The target was the bacterial UPF0102 protein SAMN05444682_1052: MSKSLQTGIQGEDVAVQLLKQQGYRIRCRNWRYKNLEVDVIAEEENILVFIEVKTRAHHAYGMPYEFVDAAKQAKLIRAANQYIAANRYGGEIRFDVVSILYSRENNTYNTRLIRDAFWPD

The starting binder was an antibody Fv: VH: EVQLEESGGGLVTPGGSLRLSCAASGYDFSKFSMSWVRQTPEKRLEWVAFIRVSGSFISYPDTVKGRFTISRDDAKNTLYLQMSSLQSEDTAMYYCTRDIQRSFVYWGRGTTLTVSS VL: QAVVTQESALTTSPGETVTLTCRSSTGAITDTQNVNWVQEKPDHLFTGLIGAFNIRAAGVPVRFSGSLIGGKAALTITGAQTEDEAIYFCALGYNRTWVFGGGTKLTVL

Co-folded model of the target and the binder:
């Protein structure tokens, strides 16, 4: 229990658990290519989903942290392009965000799944 | 082989309504987003509607918003465009396209809509 | 409203390399913007050539390639063929919408 509170990898484990409960099938975690990375790559029904996991710890409820800034969005879009080319994927894609607020006092996670969180132009 | 076949075009008067259909075959229709694109008599292409896989998201340009409705029936492999309040500037050849990662790769042969008094 | 601008016409010869361009009125086109290239041949035959991320559609000859040059999208035909005579449209993505360019008529003589 306490070991999982000290690393960002615990937030990702919580996110993966949520995604599975929501019917996602996990393809890959911590995908990397050069300076590109994706926290989770999964499928929901007929859509390939690239997922950013955002974790923060706070004793009190903090401000929402679900938005991905433009620079990170661009990196995720480039990562998706590289992944779909390398895997010859020809179907639909989507970008989701999982927001996780961890309460150290209660050892609890508050999670939100934001489907289709942003779109490329 | 992917095939898209539009139908339902015709001659209508201004203010009229018409429904276009697009029959899809040669691929799993339920796995792909679809669009309607039109070519005007001046040979300009205009995107007019988009529907995401499973119908989860729909968008239109301002020029047709509120007058056109895109829909899909995945069980029948059919895409629809319900058009109302038609005006002369809606005169065009209407194409359905299979949208792959927001790309217009496969096109039908089109169906003609003429709006004229 | 965004305006997408293309050359109205270009002429080339068999075996030559020709580049068609596509410009956005809103600024430089970035590598994350959706860019599509579509070919129209006689009798309203439309074929997608290049899709998002400059990915060539299946069955499209390798002489067709998409790129970004100087803030514009570009379609390059390396070693043009007589059958490449057609009208070429680009489409640019703008936040869940698309805008087509006016098309470039390519003549191969």
């Amino acid at each position: 229990m306490s070991k999982s509170l000290q690393t960002g990898i615990q937030g990702e484990d919580v996110a993966v658990q949520l995604l599975k409960q929501q019917g996602y099938r996990i393809r890959c975690r911590n995908w990397r290519y050069k300076n590109l990375e994706v926290d989770v790559i999964a499928e929901e029904e007929n859509i390939l989903v690239f997922i950013e996991v955002k974790t923060r710890a706070h004793h009190a409820y903090g401000m929402p942290y679900e938005f991905v800034d433009a620079a990170k969005q661009a990196k995720l879009i480039r990562a998706a392009n590289q992944y779909i080319a390398a895997n010859r994927y020809g179907g639909e894609i989507r970008f989701d965000v999982v927001s996780i607020l961890y309460s150290r006092e209660n050892n609890t996670y508050n999670t939100r799944l934001i489907r289709d969180a942003f779109w490329p132009d | 082989e992917v095939q898209l076949e539009e139908s339902g075009g015709g001659l209508v008067t201004p203010g009229g309504s018409l429904r276009l259909s697009c029959a899809a075959s040669g691929y799993d229709f339920s796995k792909f987003s679809m669009s309607w694109v039109r070519q005007t008599p001046e040979k300009r292409l205009e995107w007019v509607a988009f529907i995401r896989v499973s119908g989860s998201f729909i968008s239109y340009p301002d020029t047709v918003k509120g007058r056109f409705t895109i829909s899909r029936d995945d069980a029948k492999n059919t895409l629809y465009l319900q058009m109302s309040s038609l005006q002369s500037e809606d005169t065009a050849m209407y194409y359905c396209t299979r949208d792959i990662q927001r790309s217009f790769v496969y096109w039908g042969r089109g169906t003609t809509l003429t709006v004229s008094s | 409203q965004a305006v997408v601008t293309q050359e109205s016409a270009l002429t080339t010869s068999p075996g030559e390399t020709v580049t068609l361009t596509c410009r956005s009125s809103t600024g430089a086109i970035t590598d994350t913007q959706n860019v599509n290239w579509v070919q129209e041949k006689p009798d309203h035959l439309f074929t997608g050539l290049i899709g998002a991320f400059n990915i060539r559609a299946a069955g499209v000859p390798v002489r067709f390639s998409g790129s970004l040059i100087g803030g514009k999208a570009a379609l390059t035909i390396t070693g043009a063929q007589t059958e490449d005579e057609a009208i070429y449209f680009c489409a640019l993505g703008y936040n869940r919408t698309w805008v087509f360019g006016g098309g470039t008529k390519l003549t191969v003589l």

The site comprised a helical face (A74, I77, R78, N81, I84), strand residues I47 and I93 to F95, and loops at E45 to N46, Y89 to E92 and D116 to D121. Heavy- and light-chain residues are prefixed H: and L: and numbered sequentially along each chain; unprefixed residues belong to the target. All structures and binding changes described here were computed, not observed. Each variant was built on, and compared with, the best design so far, termed the template.

The first swap, L:R96->K, replaced a CDR-L3 arginine that lay against W119. Predicted binding was essentially unchanged, and the template was kept. Lysine also rested on W119, although H:V53 lost touch with E92. Either long, basic side chain could apparently cover the indole ring.

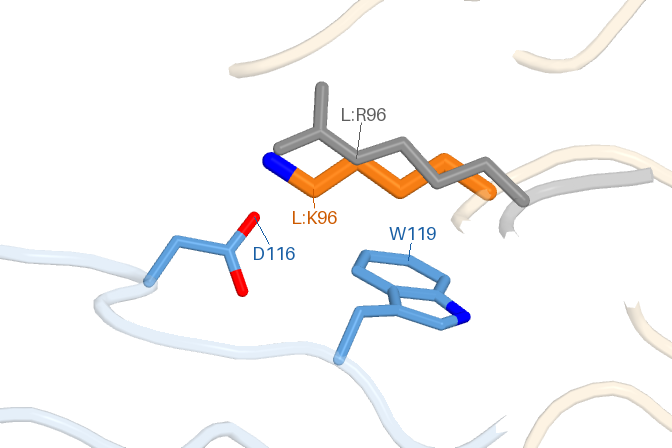
L:R96->K beside D116 and W119, with the old side chain gray, the new one orange and target residues blue. Only one of the repeated predictions is pictured each time, with dashes for its possible hydrogen bonds; the text follows the consensus of the predictions, so the two can differ.

L:G93->Q added a side chain in CDR-L3, where glycine had only grazed D121. The variant was a poorer predicted binder and was set aside. Glutamine reached W119 and H:R52 met I47, but the main-chain hydrogen bond between L:N34 and D121 disappeared. The added bulk may have displaced the target's tail.

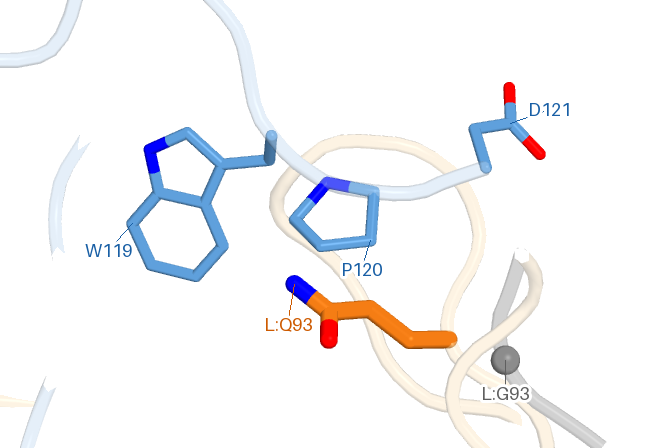
L:G93->Q with W119, P120 and D121.

H:S30->R/L:F53->Y/L:G93->L/L:R96->Y altered a CDR-H1 serine with no stable target contact, the CDR-L2 phenylalanine lying against I77 and N81, and the CDR-L3 residues beside D121 and W119. The combination was computed to be highly unfavorable. No reliable complex was obtained, so no swap could be singled out, although crowding at L:93 would fit the preceding result.

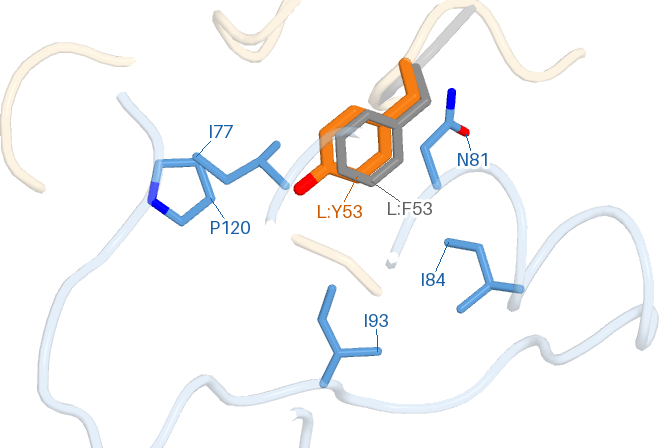
L:F53->Y, overlaid on the template complex, with I77, N81, I84, I93 and P120.

In CDR-L1, L:N34->P changed the residue whose main chain hydrogen-bonded to that of D121. Predicted binding was reduced. Proline still touched D121, but the hydrogen bond was gone, as was the H:V53 contact with E92. Proline lacks an amide hydrogen and restricts the backbone, either of which could have disrupted the pairing.

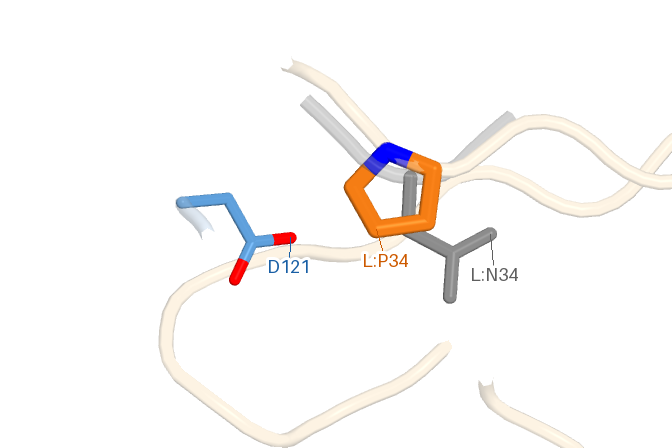
L:N34->P next to D121.

H:R102->F exchanged a CDR-H3 arginine that leaned on W119. The swap was predicted to be advantageous, and this variant became the template. Phenylalanine kept the W119 contact and extended to I93 and P120, while the H:Q101 backbone bonded to E92 and L:F53 reached P120. An aromatic ring probably suited this nonpolar cluster better than a charged group that is costly to bury.

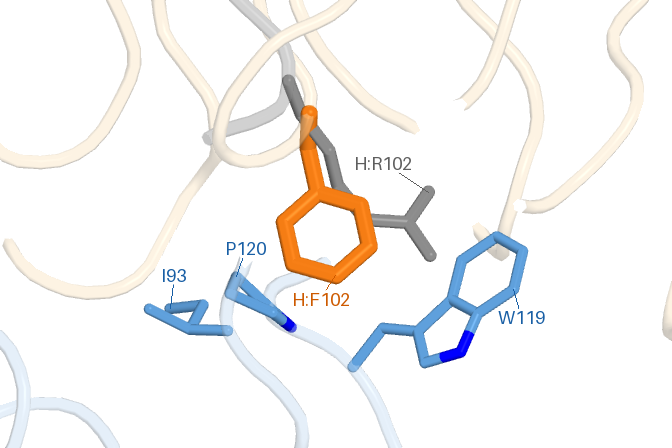
H:R102->F among I93, W119 and P120.

H:R52->Q removed the CDR-H2 arginine that formed salt bridges with E92 and D116 and a hydrogen bond to the I93 backbone. Predicted binding was sharply reduced, and the Fv could not be placed with confidence. The shorter, neutral glutamine presumably gave up the ion pairs without supplying anything in their place.

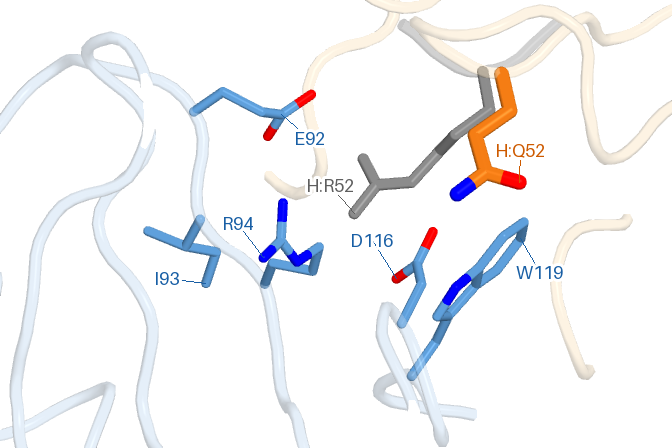
H:R52->Q, overlaid on the template complex, with E92, I93, R94, D116 and W119.

L:T32->M/L:N34->Y/L:G93->H/L:R96->V changed the threonine against A74, I77 and R78, the asparagine paired with D121, the glycine near D121 and the arginine on W119. This was a much poorer predicted binder, with no dependable binding geometry. Several larger side chains may have overfilled the light-chain surface, but their individual effects could not be separated.

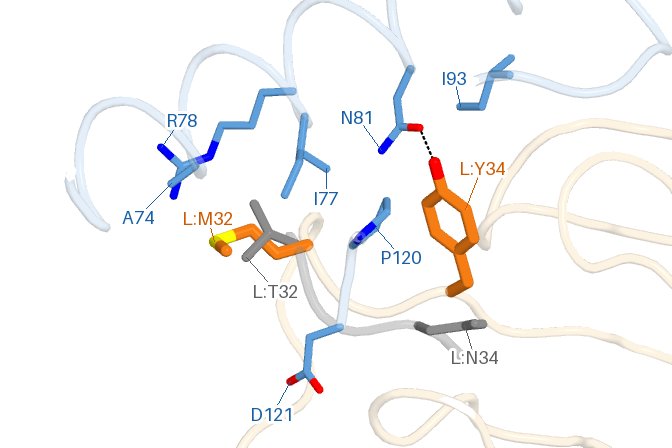
L:T32->M and L:N34->Y with A74, I77, R78, N81, I93, P120 and D121.

H:V53->I/H:F57->T/L:T32->V/L:R96->K involved CDR-H2 residues touching I47 and W119, respectively, along with the threonine on the helix and the arginine on W119. Predicted binding was improved, and all four swaps were carried forward. H:I53 spanned I47 and E92, H:T57 hydrogen-bonded to D116, L:V32 retained the helix contacts, and L:K96 bonded to the D116 backbone while staying on W119.

Nearby, H:S54 bonded to E45, H:R52 met R94, and the main-chain partner of L:N34 shifted from D121 to P120. The H:Q101 bond to E92 and the L:F53 contact with P120 were lost. New polar contacts around D116 and closer nonpolar packing were both plausible contributors, but no single swap could be credited; L:R96->K alone had been neutral in the starting design.

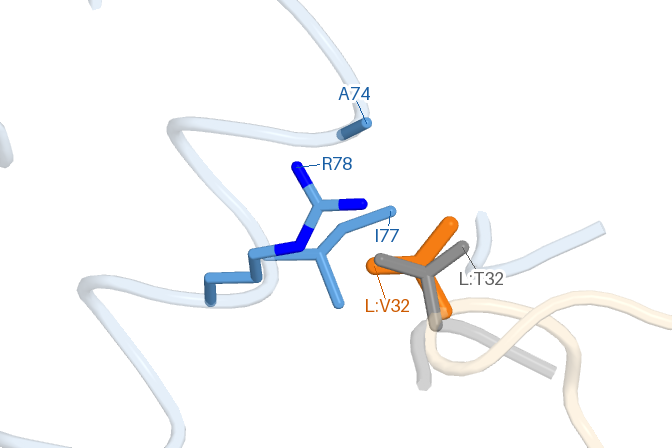
L:T32->V against A74, I77 and R78.

L:Q33->R replaced a CDR-L1 glutamine resting against D121. It was computed to be favorable and entered the template. Arginine stayed against D121, and the L:K96 backbone gained a hydrogen bond to that residue. A positive charge likely complemented the acidic end of the target chain, although no salt bridge was seen in the model.

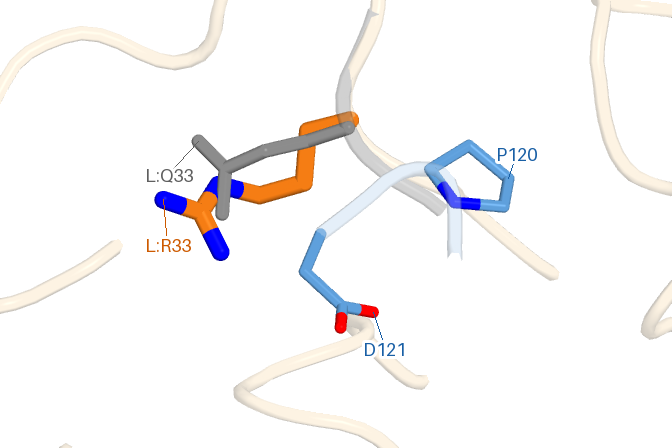
L:Q33->R near P120 and D121.

H:F50->K substituted another residue in contact with W119, at the base of CDR-H2. The swap was predicted to be severely damaging. Lysine still touched W119, now joined by H:R52 and H:T57, but H:R52 left R94 and L:N34 lost its bond to P120. H:D99 also moved away from the like charge of E92, evidently without compensating. A flexible, charged chain was probably a poor substitute for a ring supporting the tryptophan.

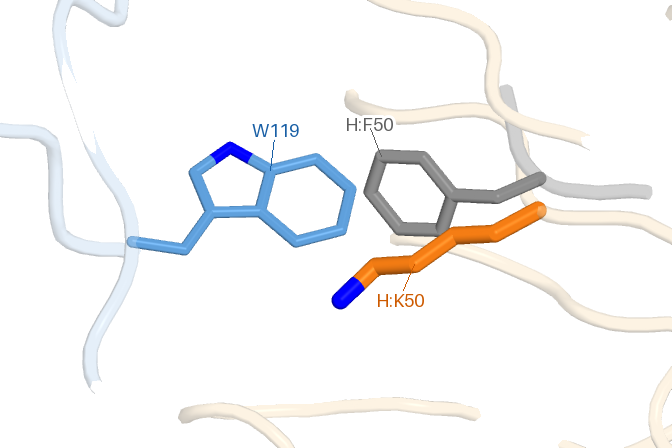
H:F50->K beside W119.

H:F102->N/L:D31->W/L:G93->D/L:K96->R altered the phenylalanine among I93, W119 and P120, the aspartate salt-bridged to R78, the glycine near D121, and the lysine engaging D116, W119 and D121. Predicted binding was greatly reduced, and no trustworthy arrangement emerged. Loss of the ring, loss of the salt bridge and an acid introduced near D121 were all possible causes.

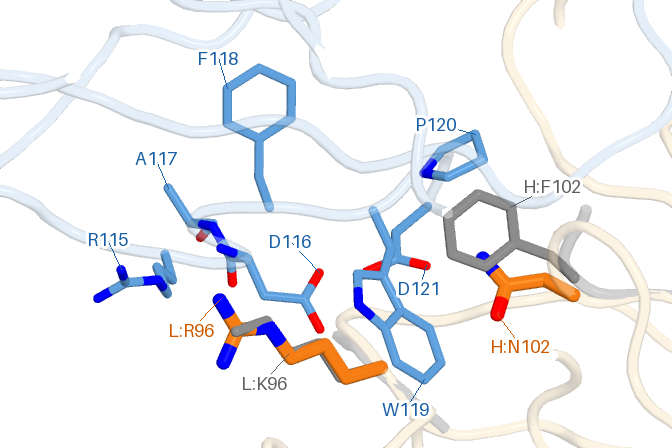
L:K96->R and H:F102->N, overlaid on the template complex, with target residues R115 to D121.

H:F32->W/H:S33->D/L:N34->L/L:K96->M changed a CDR-H1 phenylalanine brushing E92, the serine hydrogen-bonded to E92, the asparagine paired with P120 and the same lysine. The result was a far poorer predicted binder whose position on the target was uncertain. Aspartate may have repelled E92, and methionine could not reproduce the side-chain bond to the D116 backbone, but neither effect was isolated.

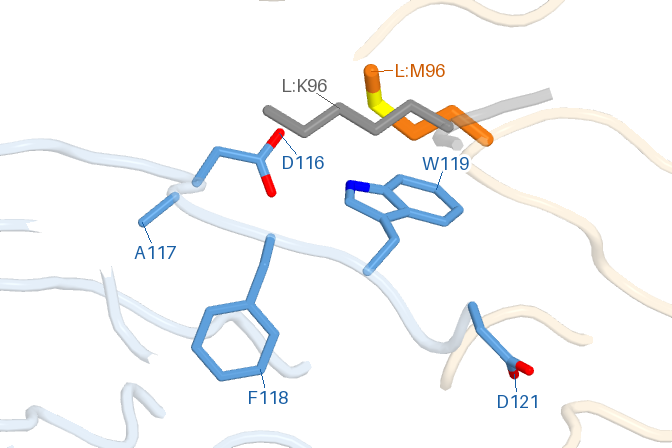
L:K96->M with D116, A117, F118, W119 and D121.

H:I53->E/L:V32->I/L:N34->I/L:G93->Y affected the isoleucine on I47 and E92, the valine on the helix, and the residues beside P120 and D121. Together these swaps were computed to be strongly unfavorable, and the complex could not be modelled reliably. A carboxylate near E92 and a bulky ring at L:93 were reasonable suspects, though unconfirmed.

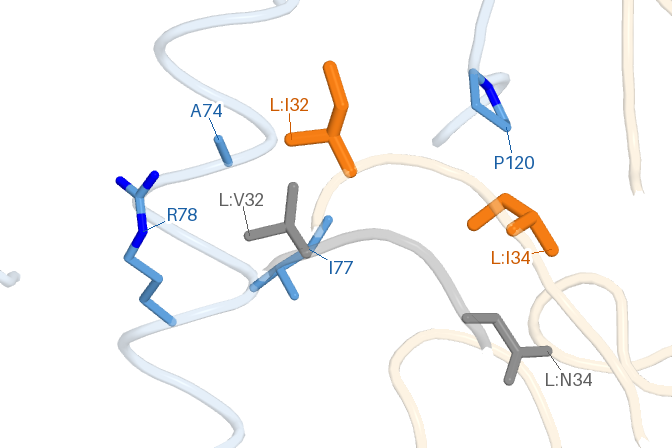
L:V32->I and L:N34->I with A74, I77, R78 and P120.

H:I100->N made a polar residue of the CDR-H3 isoleucine that lay over G91. Predicted binding was markedly reduced. Asparagine hydrogen-bonded to the G90 backbone, but H:R52 and H:T57 no longer packed against D116, and H:D99 drew away from E92. Glycines leave the backbone exposed, and nonpolar cover for this loop seemed to be worth more than the new bond.

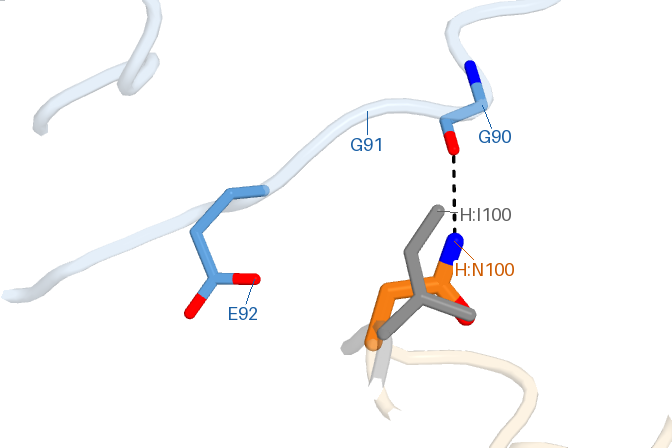
H:I100->N with G90, G91 and E92.

H:R52->L replaced the arginine that bridged E92 and D116, bonded to the I93 backbone and lay against R94. The swap was predicted to be tolerated, with no clear gain, so the template was retained. Leucine nestled against I47, E92 and R94, while H:I53 reached N46, H:S59 met W119 and H:I100 touched E92. L:D31 lost its packing against R78, and H:D99 was no longer close to E92. Nonpolar contact apparently offset the lost salt bridges, which glutamine had failed to do in an earlier template.

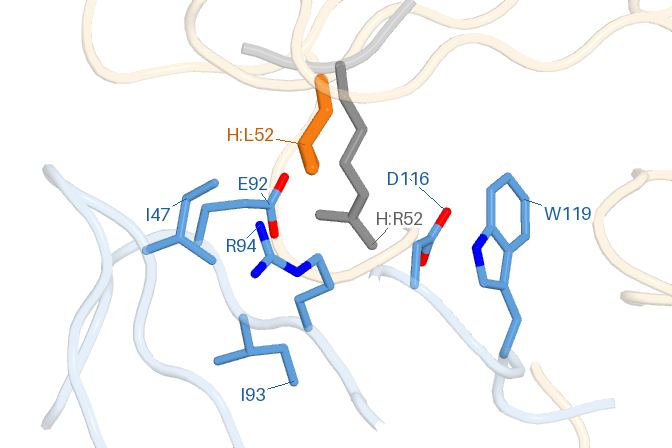
H:R52->L with I47, E92, I93, R94, D116 and W119.

The best design carried H:V53->I/H:F57->T/H:R102->F/L:T32->V/L:Q33->R/L:R96->K. It was a far better predicted binder than the starting Fv, with a confidently modelled interface.

Its sequence was: VH: EVQLEESGGGLVTPGGSLRLSCAASGYDFSKFSMSWVRQTPEKRLEWVAFIRISGSTISYPDTVKGRFTISRDDAKNTLYLQMSSLQSEDTAMYYCTRDIQFSFVYWGRGTTLTVSS VL: QAVVTQESALTTSPGETVTLTCRSSTGAITDVRNVNWVQEKPDHLFTGLIGAFNIRAAGVPVRFSGSLIGGKAALTITGAQTEDEAIYFCALGYNKTWVFGGGTKLTVL

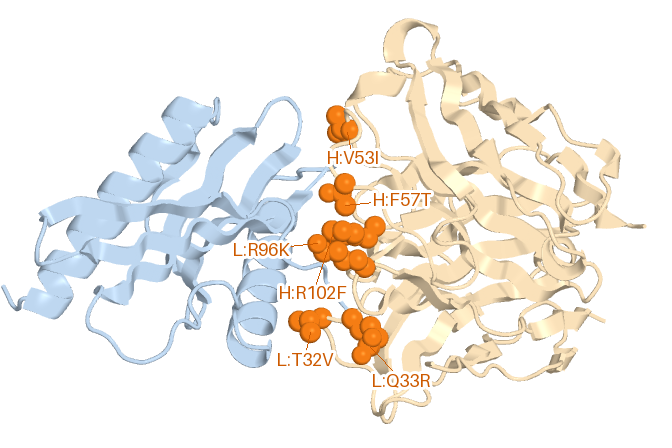
The final complex, with the target pale blue, the binder pale orange and side chains differing from the start as orange spheres.

Overall, the predictions favored a binder that enclosed W119 and its neighbors I93 and P120, with aromatic rings at H:50 and H:102 and lysine or arginine at L:96. They also favored arginine at L:33 beside D121, asparagine at L:34 pairing with the tail's backbone, and nonpolar isoleucine at H:100 over the glycine loop. At H:52, either arginine bridging E92 and D116 or leucine packing against the strands served. The best design also held E92 with H:S33, D116 with H:T57, I47 with H:I53 and the helix with L:D31, L:V32 and L:F53, although these were never tested singly.

The predictions disfavored lysine at H:50, glutamine at H:52, asparagine at H:100 and proline at L:34. Every variant that replaced the glycine at L:93 was a poorer predicted binder, though only glutamine was tried alone. Added acids near E92 or D121 also appeared best avoided, on the weaker evidence of combined swaps.